# A nanobody on the helical surface of a DUF721 protein

The surface covered by the starting nanobody was mostly helical, with acidic and basic side chains scattered around a modest hydrophobic patch. It belonged to a DUF721 domain-containing protein from the Bacteroidota/Chlorobiota group. All structures and effects on binding described here were computed, and none was measured in a laboratory.

Target sequence: MNNNAQSLKQILSQYLKERGLENIVKEVSVPEVWEQMIGDRAAKVTKIIRFDNRQLIVEVSSPVWRTELRLRSEDIRAKINKALEGEVVREIIIR

Starting nanobody: EVQLVESGGGVVQPGGSLRLSCVASRIISRLKSMAWYRQTPGNQRDWLATIFSDGDANYADSVKGRFTVSRDNAKNTVYLQMNSLRPEDTALYYCRDLVRSYWGQGTLVTVSS

Computed backbone of the complex, before any changes:
Amino acid sequence: MNNNAQSLKQILSQYLKERGLENIVKEVSVPEVWEQMIGDRAAKVTKIIRFDNRQLIVEVSSPVWRTELRLRSEDIRAKINKALEGEVVREIIIR
Amino acid sequence: EVQLVESGGGVVQPGGSLRLSCVASRIISRLKSMAWYRQTPGNQRDWLATIFSDGDANYADSVKGRFTVSRDNAKNTVYLQMNSLRPEDTALYYCRDLVRSYWGQGTLVTVSS
């Protein structure tokens, strides 16, 4: 009888579901946390185009803020990942 | 499950101070990254401050210099010290676990003469 194998499979399935839900919560939080890291003023001149495949694509309408955010992009990425306690964002692309 | 309970709200005069607390019950491990928000009727919740698990903090421009967030990991508690309060600070104040996305029920702060 494979009771032990079925129990492990059930436990792993539940574990993966819970981690999947946690990852989904983290991923849908990325846009809001991005705004928390860049500040209110920068947020007014930025538009999140998409966050998909751990890549955050942002359009910045102010040339001064675009330059500033490009310079800070690795710091901002690190802060987002620190706040969400995981490697949630791999790359930020500022257009 | 983690439950978040805010306290310390009340009525205070303009220019006054309040300290809000957020206690995370049923946590066996350390607090995660935590944040404070506030909400007025008819409006969405406004972010105020985030405190990272290592104690670093980040603030919205509207409260920078007046509000300070801190944590006491031994008590599973996050604090929001609010100074130089204004009538515009009247709101329901919430704490949030950013990693798990749990919210408290809020504590009311009223700033009036």

Numbering is sequential along each chain and follows no antibody scheme.

In the starting model, the binder's CDR2 laid F52 against target M37, K82 and A83, while its D54 and D56 formed salt bridges with target K82. Binder K32 and S33 in CDR1 and V99 in CDR3 gathered at a helix end, target A83 to E85. Binder Y37, W47, T50 and R96 covered target E32 and Q36. This design was the first reference, and each variant was built from the reference of the moment, the best design so far.

## CDR2 beside target M37 and K82

When N58K was modeled, the predicted stability of the complex was essentially unaffected. Binder N58 had hydrogen-bonded to the backbone of target Q36, whereas lysine only grazed Q36 and M37. The pose shifted, losing the salt bridge from binder D56 to target K82 but adding a backbone hydrogen bond between binder L98 and target S29. Gains and losses may have cancelled, and the reference stayed.

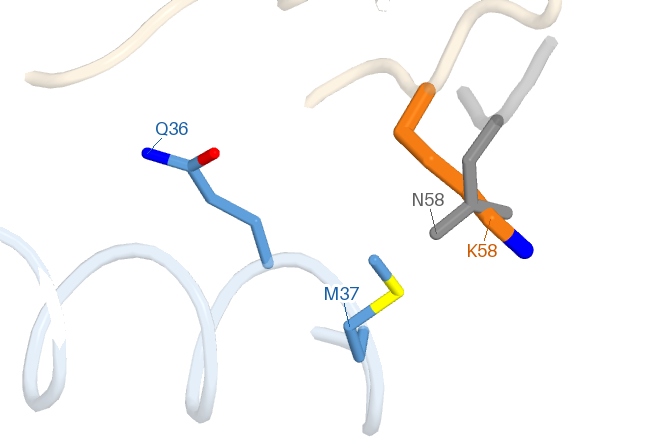
N58K near target Q36 and M37, with the old side chain gray, the new one orange and target residues blue. In every panel, a dashed line is a polar contact in that particular model; the text follows the consensus of the predictions, so the two can differ.

Checked in silico, D56Y looked like a downgrade. The aspartate's salt bridge with target K82 gave way to a tyrosine that lay against target M37 and hydrogen-bonded to its backbone. The binder moved, and its S33 lost hold of target A83. The new contacts apparently did not repay the lost charge pairing and the displacement.

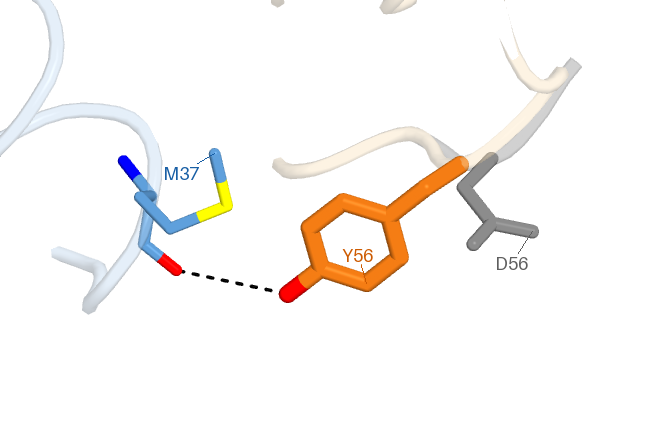
D56Y beside target M37, with the old binder laid onto the new pose.

## The loops around target A83 and E85

Predicted affinity after S33W, S53Y and L98F stood far below that of the reference. Binder S33 had fitted against target A83 and made hydrogen bonds with A83 and E85, while binder S53 and L98 had hardly reached the target. The variant could not be placed reliably. The added aromatic rings may have crowded the helix end, although none could be blamed individually.

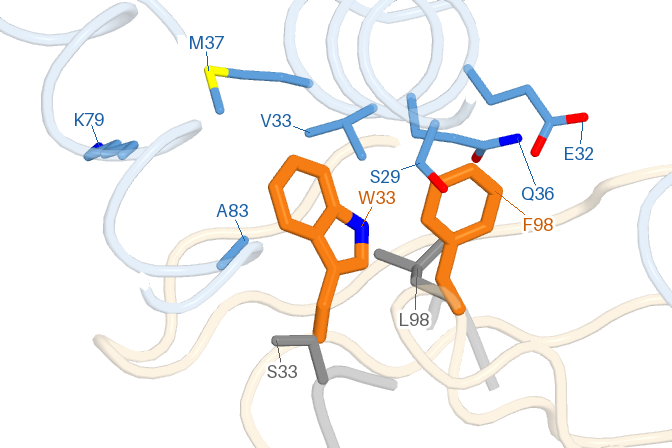
S33W and L98F, with target residues including E32, Q36, M37 and A83.

Following S33I, N58F and L98N, computed affinity decreased sharply against the reference. The binder gave up the side chains that had hydrogen-bonded to the target backbone at A83 and Q36, and put a polar amide where leucine had skimmed target A83 and L84. No dependable pose emerged to separate these effects.

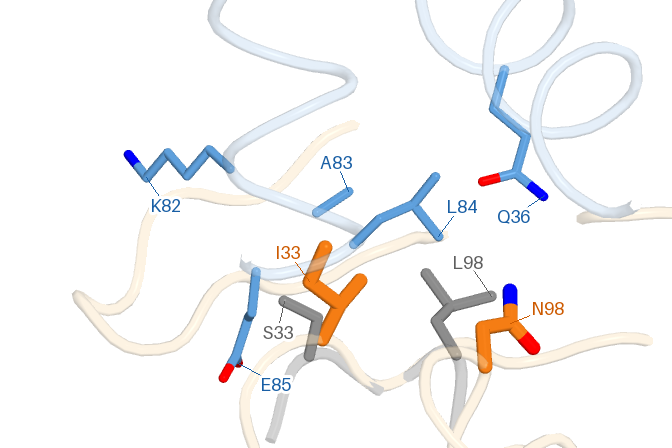
S33I and L98N laid onto the earlier pose, near target Q36 and K82 to E85.

Predicted affinity following S53R turned out higher. Serine at this CDR2 position had scarcely reached target E85, but the longer, positively charged arginine formed a salt bridge with it. That pairing was the likely source of the gain, and S53R was carried forward in the new reference.

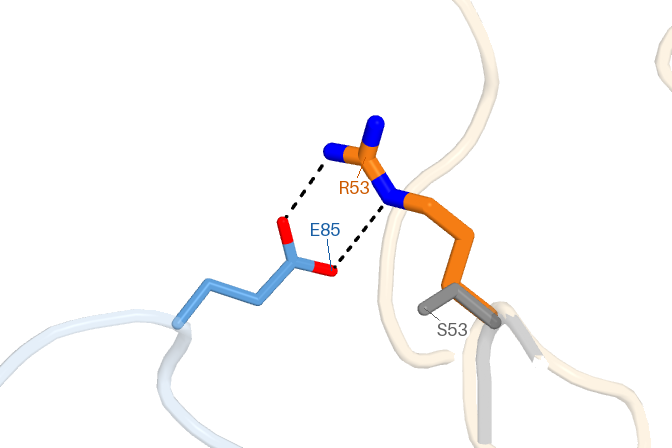
S53R beside target E85.

The F52G variant was expected to bind much less tightly than this reference. The phenylalanine ring had covered target M37, K82 and A83, whereas glycine kept no lasting contact, and binder D61 also lost touch with target D40. Removing the side chain probably left a hollow over the hydrophobic patch.

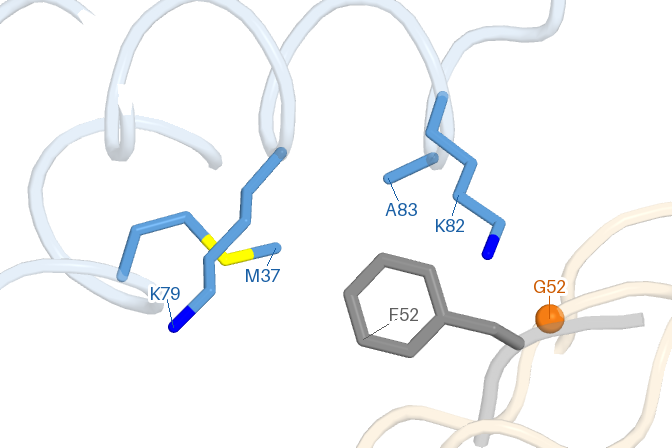
F52G facing target M37, K79, K82 and A83.

## The polar patch at target E32 and Q36

When T50G, R96Q and S101Y were modeled together, the complex was strongly destabilized and had no trustworthy pose. Binder T50 had hydrogen-bonded to target Q36, binder R96 had paired with target E32, and binder S101 had brushed target V25. Losing the hydroxyl and the positive charge plausibly undid this polar patch, but the bulky tyrosine could also have contributed.

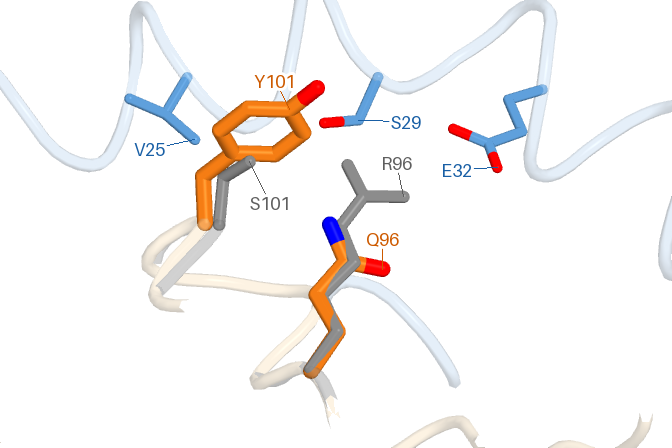
S101Y and R96Q laid onto the earlier pose, near target V25, S29 and E32.

## The helix end and the CDR3 flank

Checked in silico on its own, S33I looked like a severe downgrade. Serine had sat close against target A83, bonded to its backbone, and with isoleucine the binder found no reliable placement. A branched, larger side chain probably did not fit there. This substitution alone might therefore have accounted for the earlier loss with S33I, N58F and L98N.

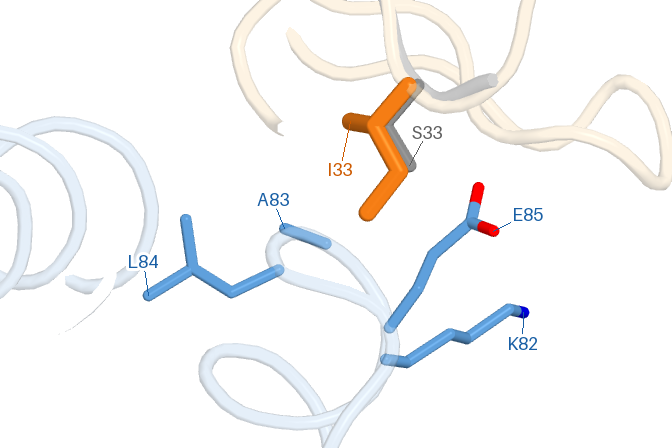
S33I laid onto the earlier pose, beside target K82, A83, L84 and E85.

Computed affinity after F52E, R53A and V99Y stood far below that of the reference. A charge replaced the ring over target M37 and A83, alanine removed the salt bridge to target E85, and a large ring replaced the valine touching target E22, K26, L84 and E85. Any of these could have hurt, and the pose was too uncertain to tell.

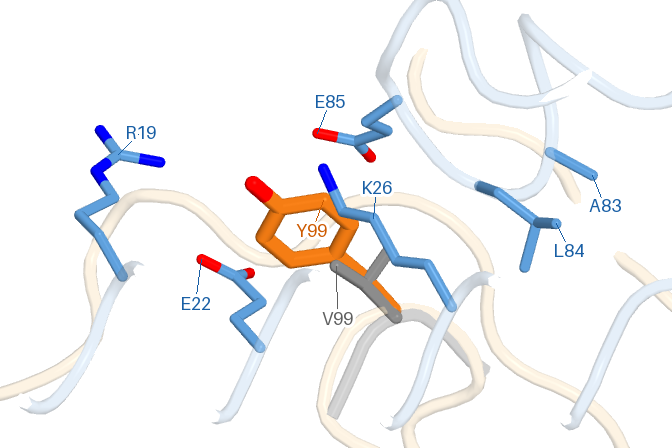
V99Y laid onto the earlier pose, with target residues including E22, K26, L84 and E85.

Following F52L, N58M and S101D, predicted affinity increased over the reference. Leucine kept the ring's contacts with target K82 and A83 but not M37. Methionine lay against target M37 and K79, replacing an asparagine that by then made only glancing contact. In CDR3, aspartate hydrogen-bonded to target S13 and made a backbone hydrogen bond with target K17, where serine had merely brushed V25. Binder D56 also gained a salt bridge with target K79.

Leucine and methionine may have shared out the hydrophobic patch, but no substitution could be credited alone. All three entered the new reference.

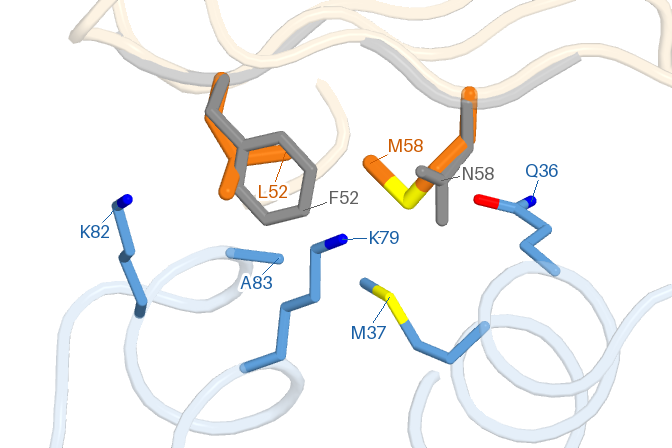
F52L and N58M near target M37, K79, K82 and A83, with the old binder laid onto the new pose.

Modeled affinity following V99A turned out higher. Alanine kept valine's contacts with target L84 and E85 and gave up target K26. Binder L52 now reached target K79, and binder R53 settled against target K82 and hydrogen-bonded to its backbone. Meanwhile, binder K32 lost its salt bridge and S33 its hydrogen bonds. The smaller side chain may have let CDR2 seat more closely, and this variant became the reference.

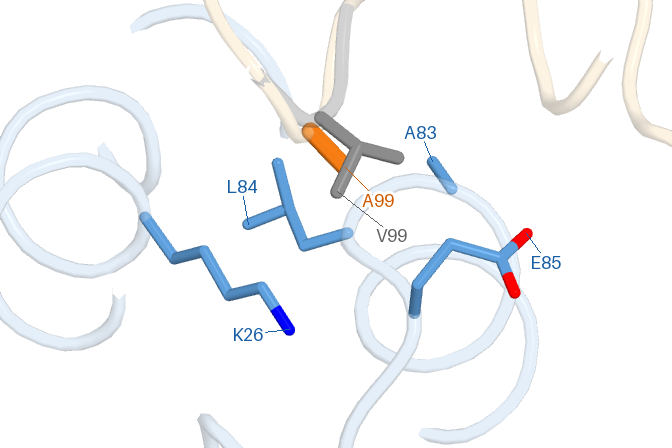
V99A among target K26, A83, L84 and E85.

The Y102K variant was predicted to bind less tightly than the reference. Tyrosine had rested against target K17, while lysine found no stable partner, and the hydrogen bond from binder R96 to target S29 disappeared. An aromatic ring can lie along a lysine's hydrocarbon stem, so the exchange probably cost packing and may have added repulsion.

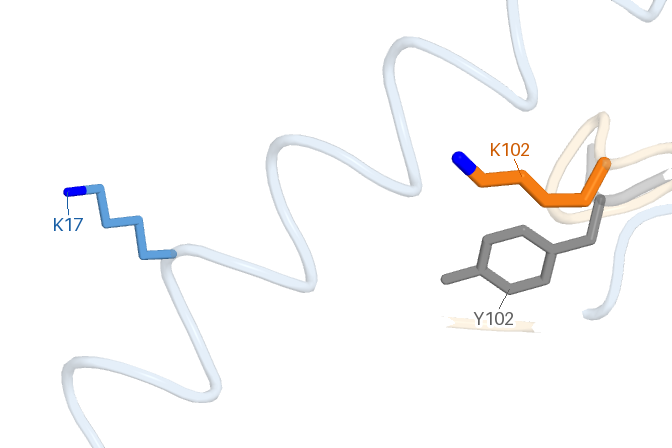
Y102K beside target K17.

When R53K was modeled, the complex was about as stable as before. Lysine retained the salt bridge with target E85 and the packing against K82 and E85, but lost the hydrogen bond to the K82 backbone. The binder's framework gained contacts with target M1 and N3. A long, positive side chain seemed to be the main requirement, and the reference kept arginine.

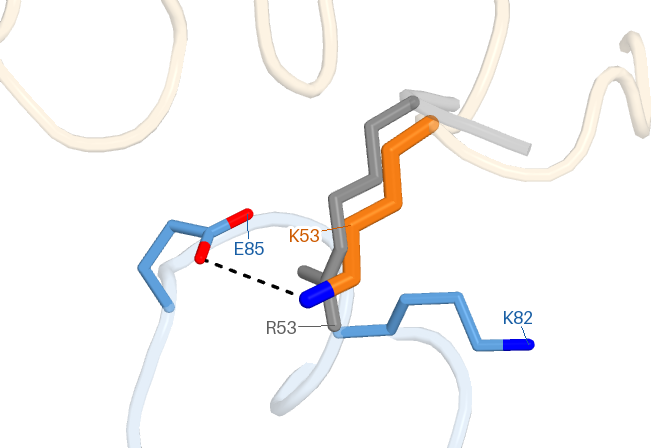
R53K beside target K82 and E85.

Checked in silico, L98I looked like a wash. Leucine had only skimmed target S29, Q36, A83 and L84, and isoleucine made firmer contact with A83. That added contact brought no evident benefit, and the substitution was not kept.

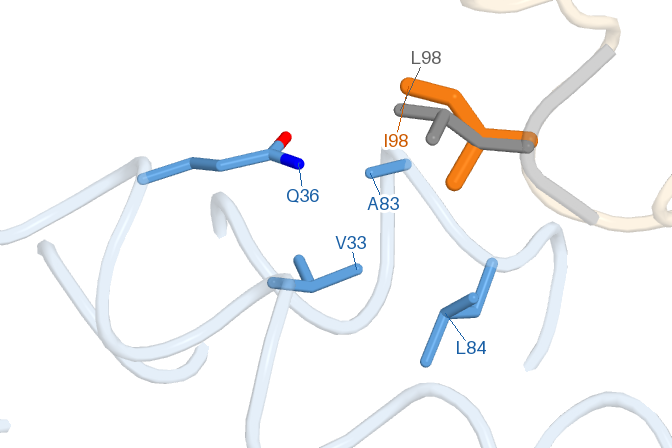
L98I near target V33, Q36, A83 and L84.

## CDR1 and its neighbors at target K82 and E85

Predicted affinity after S33H stood below that of the reference. Serine had simply rested against target A83, whereas histidine touched target K82, A83 and E85 and hydrogen-bonded to the K82 backbone. Binder K32 and R100 gained salt bridges with target E85, but binder D97 came close to that same negative charge. Binder R53 lost its hold on target K82, as did binder L52 on target K79. Histidine seemed to win its contacts at the expense of CDR2.

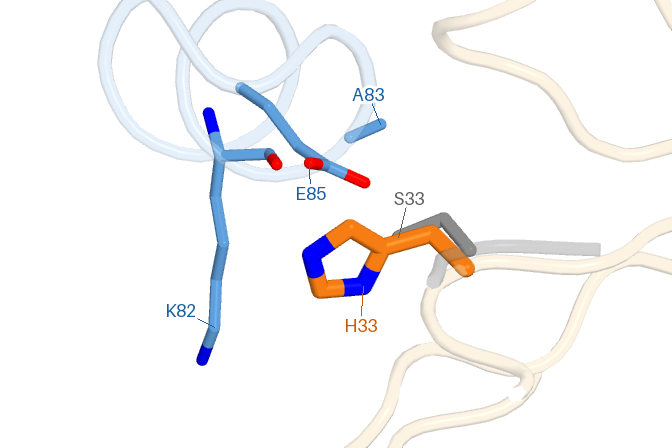
S33H against target K82, A83 and E85.

Following K32Y, D54I and A99M, computed affinity fell steeply from the reference, and no pose was convincing. Binder K32 had touched target E85, binder D54 had paired with target K82, and binder A99 had fitted against target L84 and E85. The lost salt bridge and the added bulk were both plausible causes.

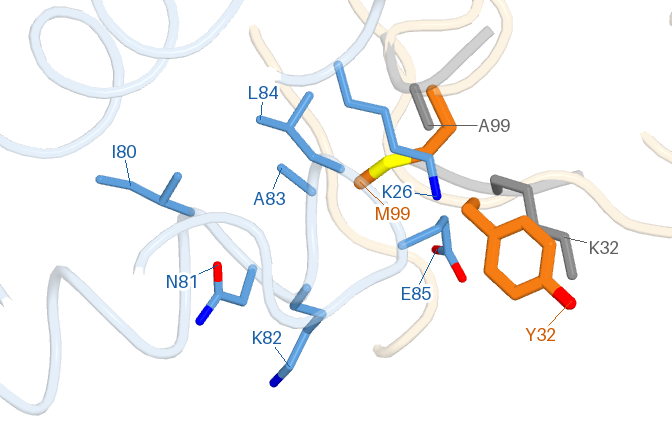
A99M and K32Y laid onto the earlier pose, near target K26 and I80 to E85.

Predicted affinity following K32Y, S33G and D54Q turned out far lower, again without a reliable pose. Tyrosine replaced the lysine beside target E85, glycine removed the side chain resting on target A83, and glutamine could not form a salt bridge with target K82. Both this variant and the previous one carried K32Y and lost the charge of binder D54, which cast suspicion on those changes without isolating either.

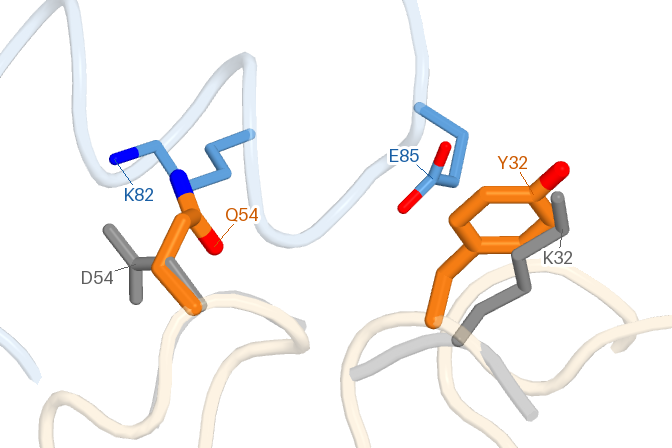
K32Y and D54Q laid onto the earlier pose, beside target K82 and E85.

## CDR3 beside target S13 and K17

The D101N variant was expected to bind about as well as the reference. Aspartate had made hydrogen bonds with target S13 and K17, while asparagine only grazed target V25. The contacts did not explain why this loss cost so little, and the reference kept aspartate.

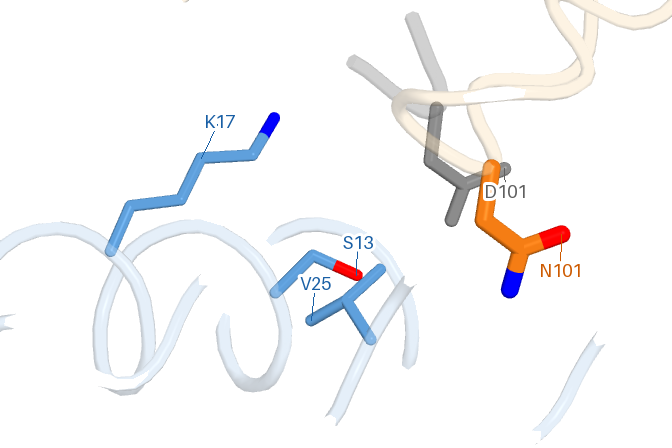
D101N near target S13, K17 and V25.

## The whole interface

The best design overall was the reference established by V99A. It carried F52L, S53R, N58M, V99A and S101D, had a confidently modeled interface, and was predicted to bind far better than the starting nanobody.

Final sequence: EVQLVESGGGVVQPGGSLRLSCVASRIISRLKSMAWYRQTPGNQRDWLATILRDGDAMYADSVKGRFTVSRDNAKNTVYLQMNSLRPEDTALYYCRDLARDYWGQGTLVTVSS

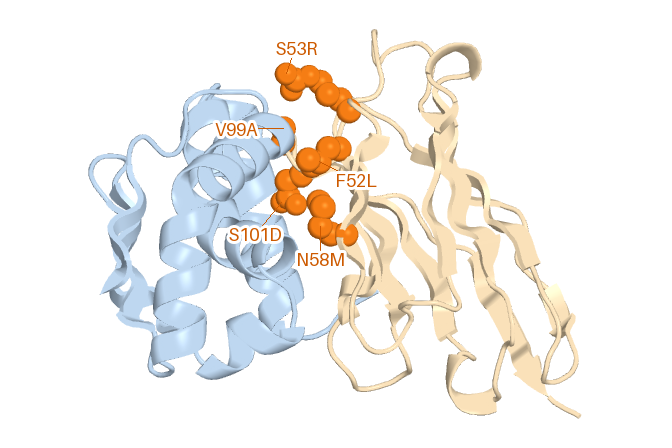
The final complex, with the target pale blue, the binder pale orange and side chains that differ from the start as orange spheres.

The predictions favored a binder whose CDR2 combined hydrophobic cover with complementary charges. Position 52 needed a substantial nonpolar side chain over target K82 and A83, and leucine served there alongside binder M58 on target M37. At binder position 53, either arginine or lysine reached target E85. The best design also kept acidic D54 and D56 opposite target K82 and K79, and its T50 and R96 opposite target Q36 and E32, although of these only D56 was changed alone.

Near the helix end the predictions favored small binder residues, serine at 33 and alanine at 99, and further along CDR3 they favored Y102 against target K17. Binder positions 98 and 101 tolerated conservative exchanges. The changes to avoid in the binder were bulk at 33, glycine at 52, tyrosine in place of the acid at 56 and lysine at 102.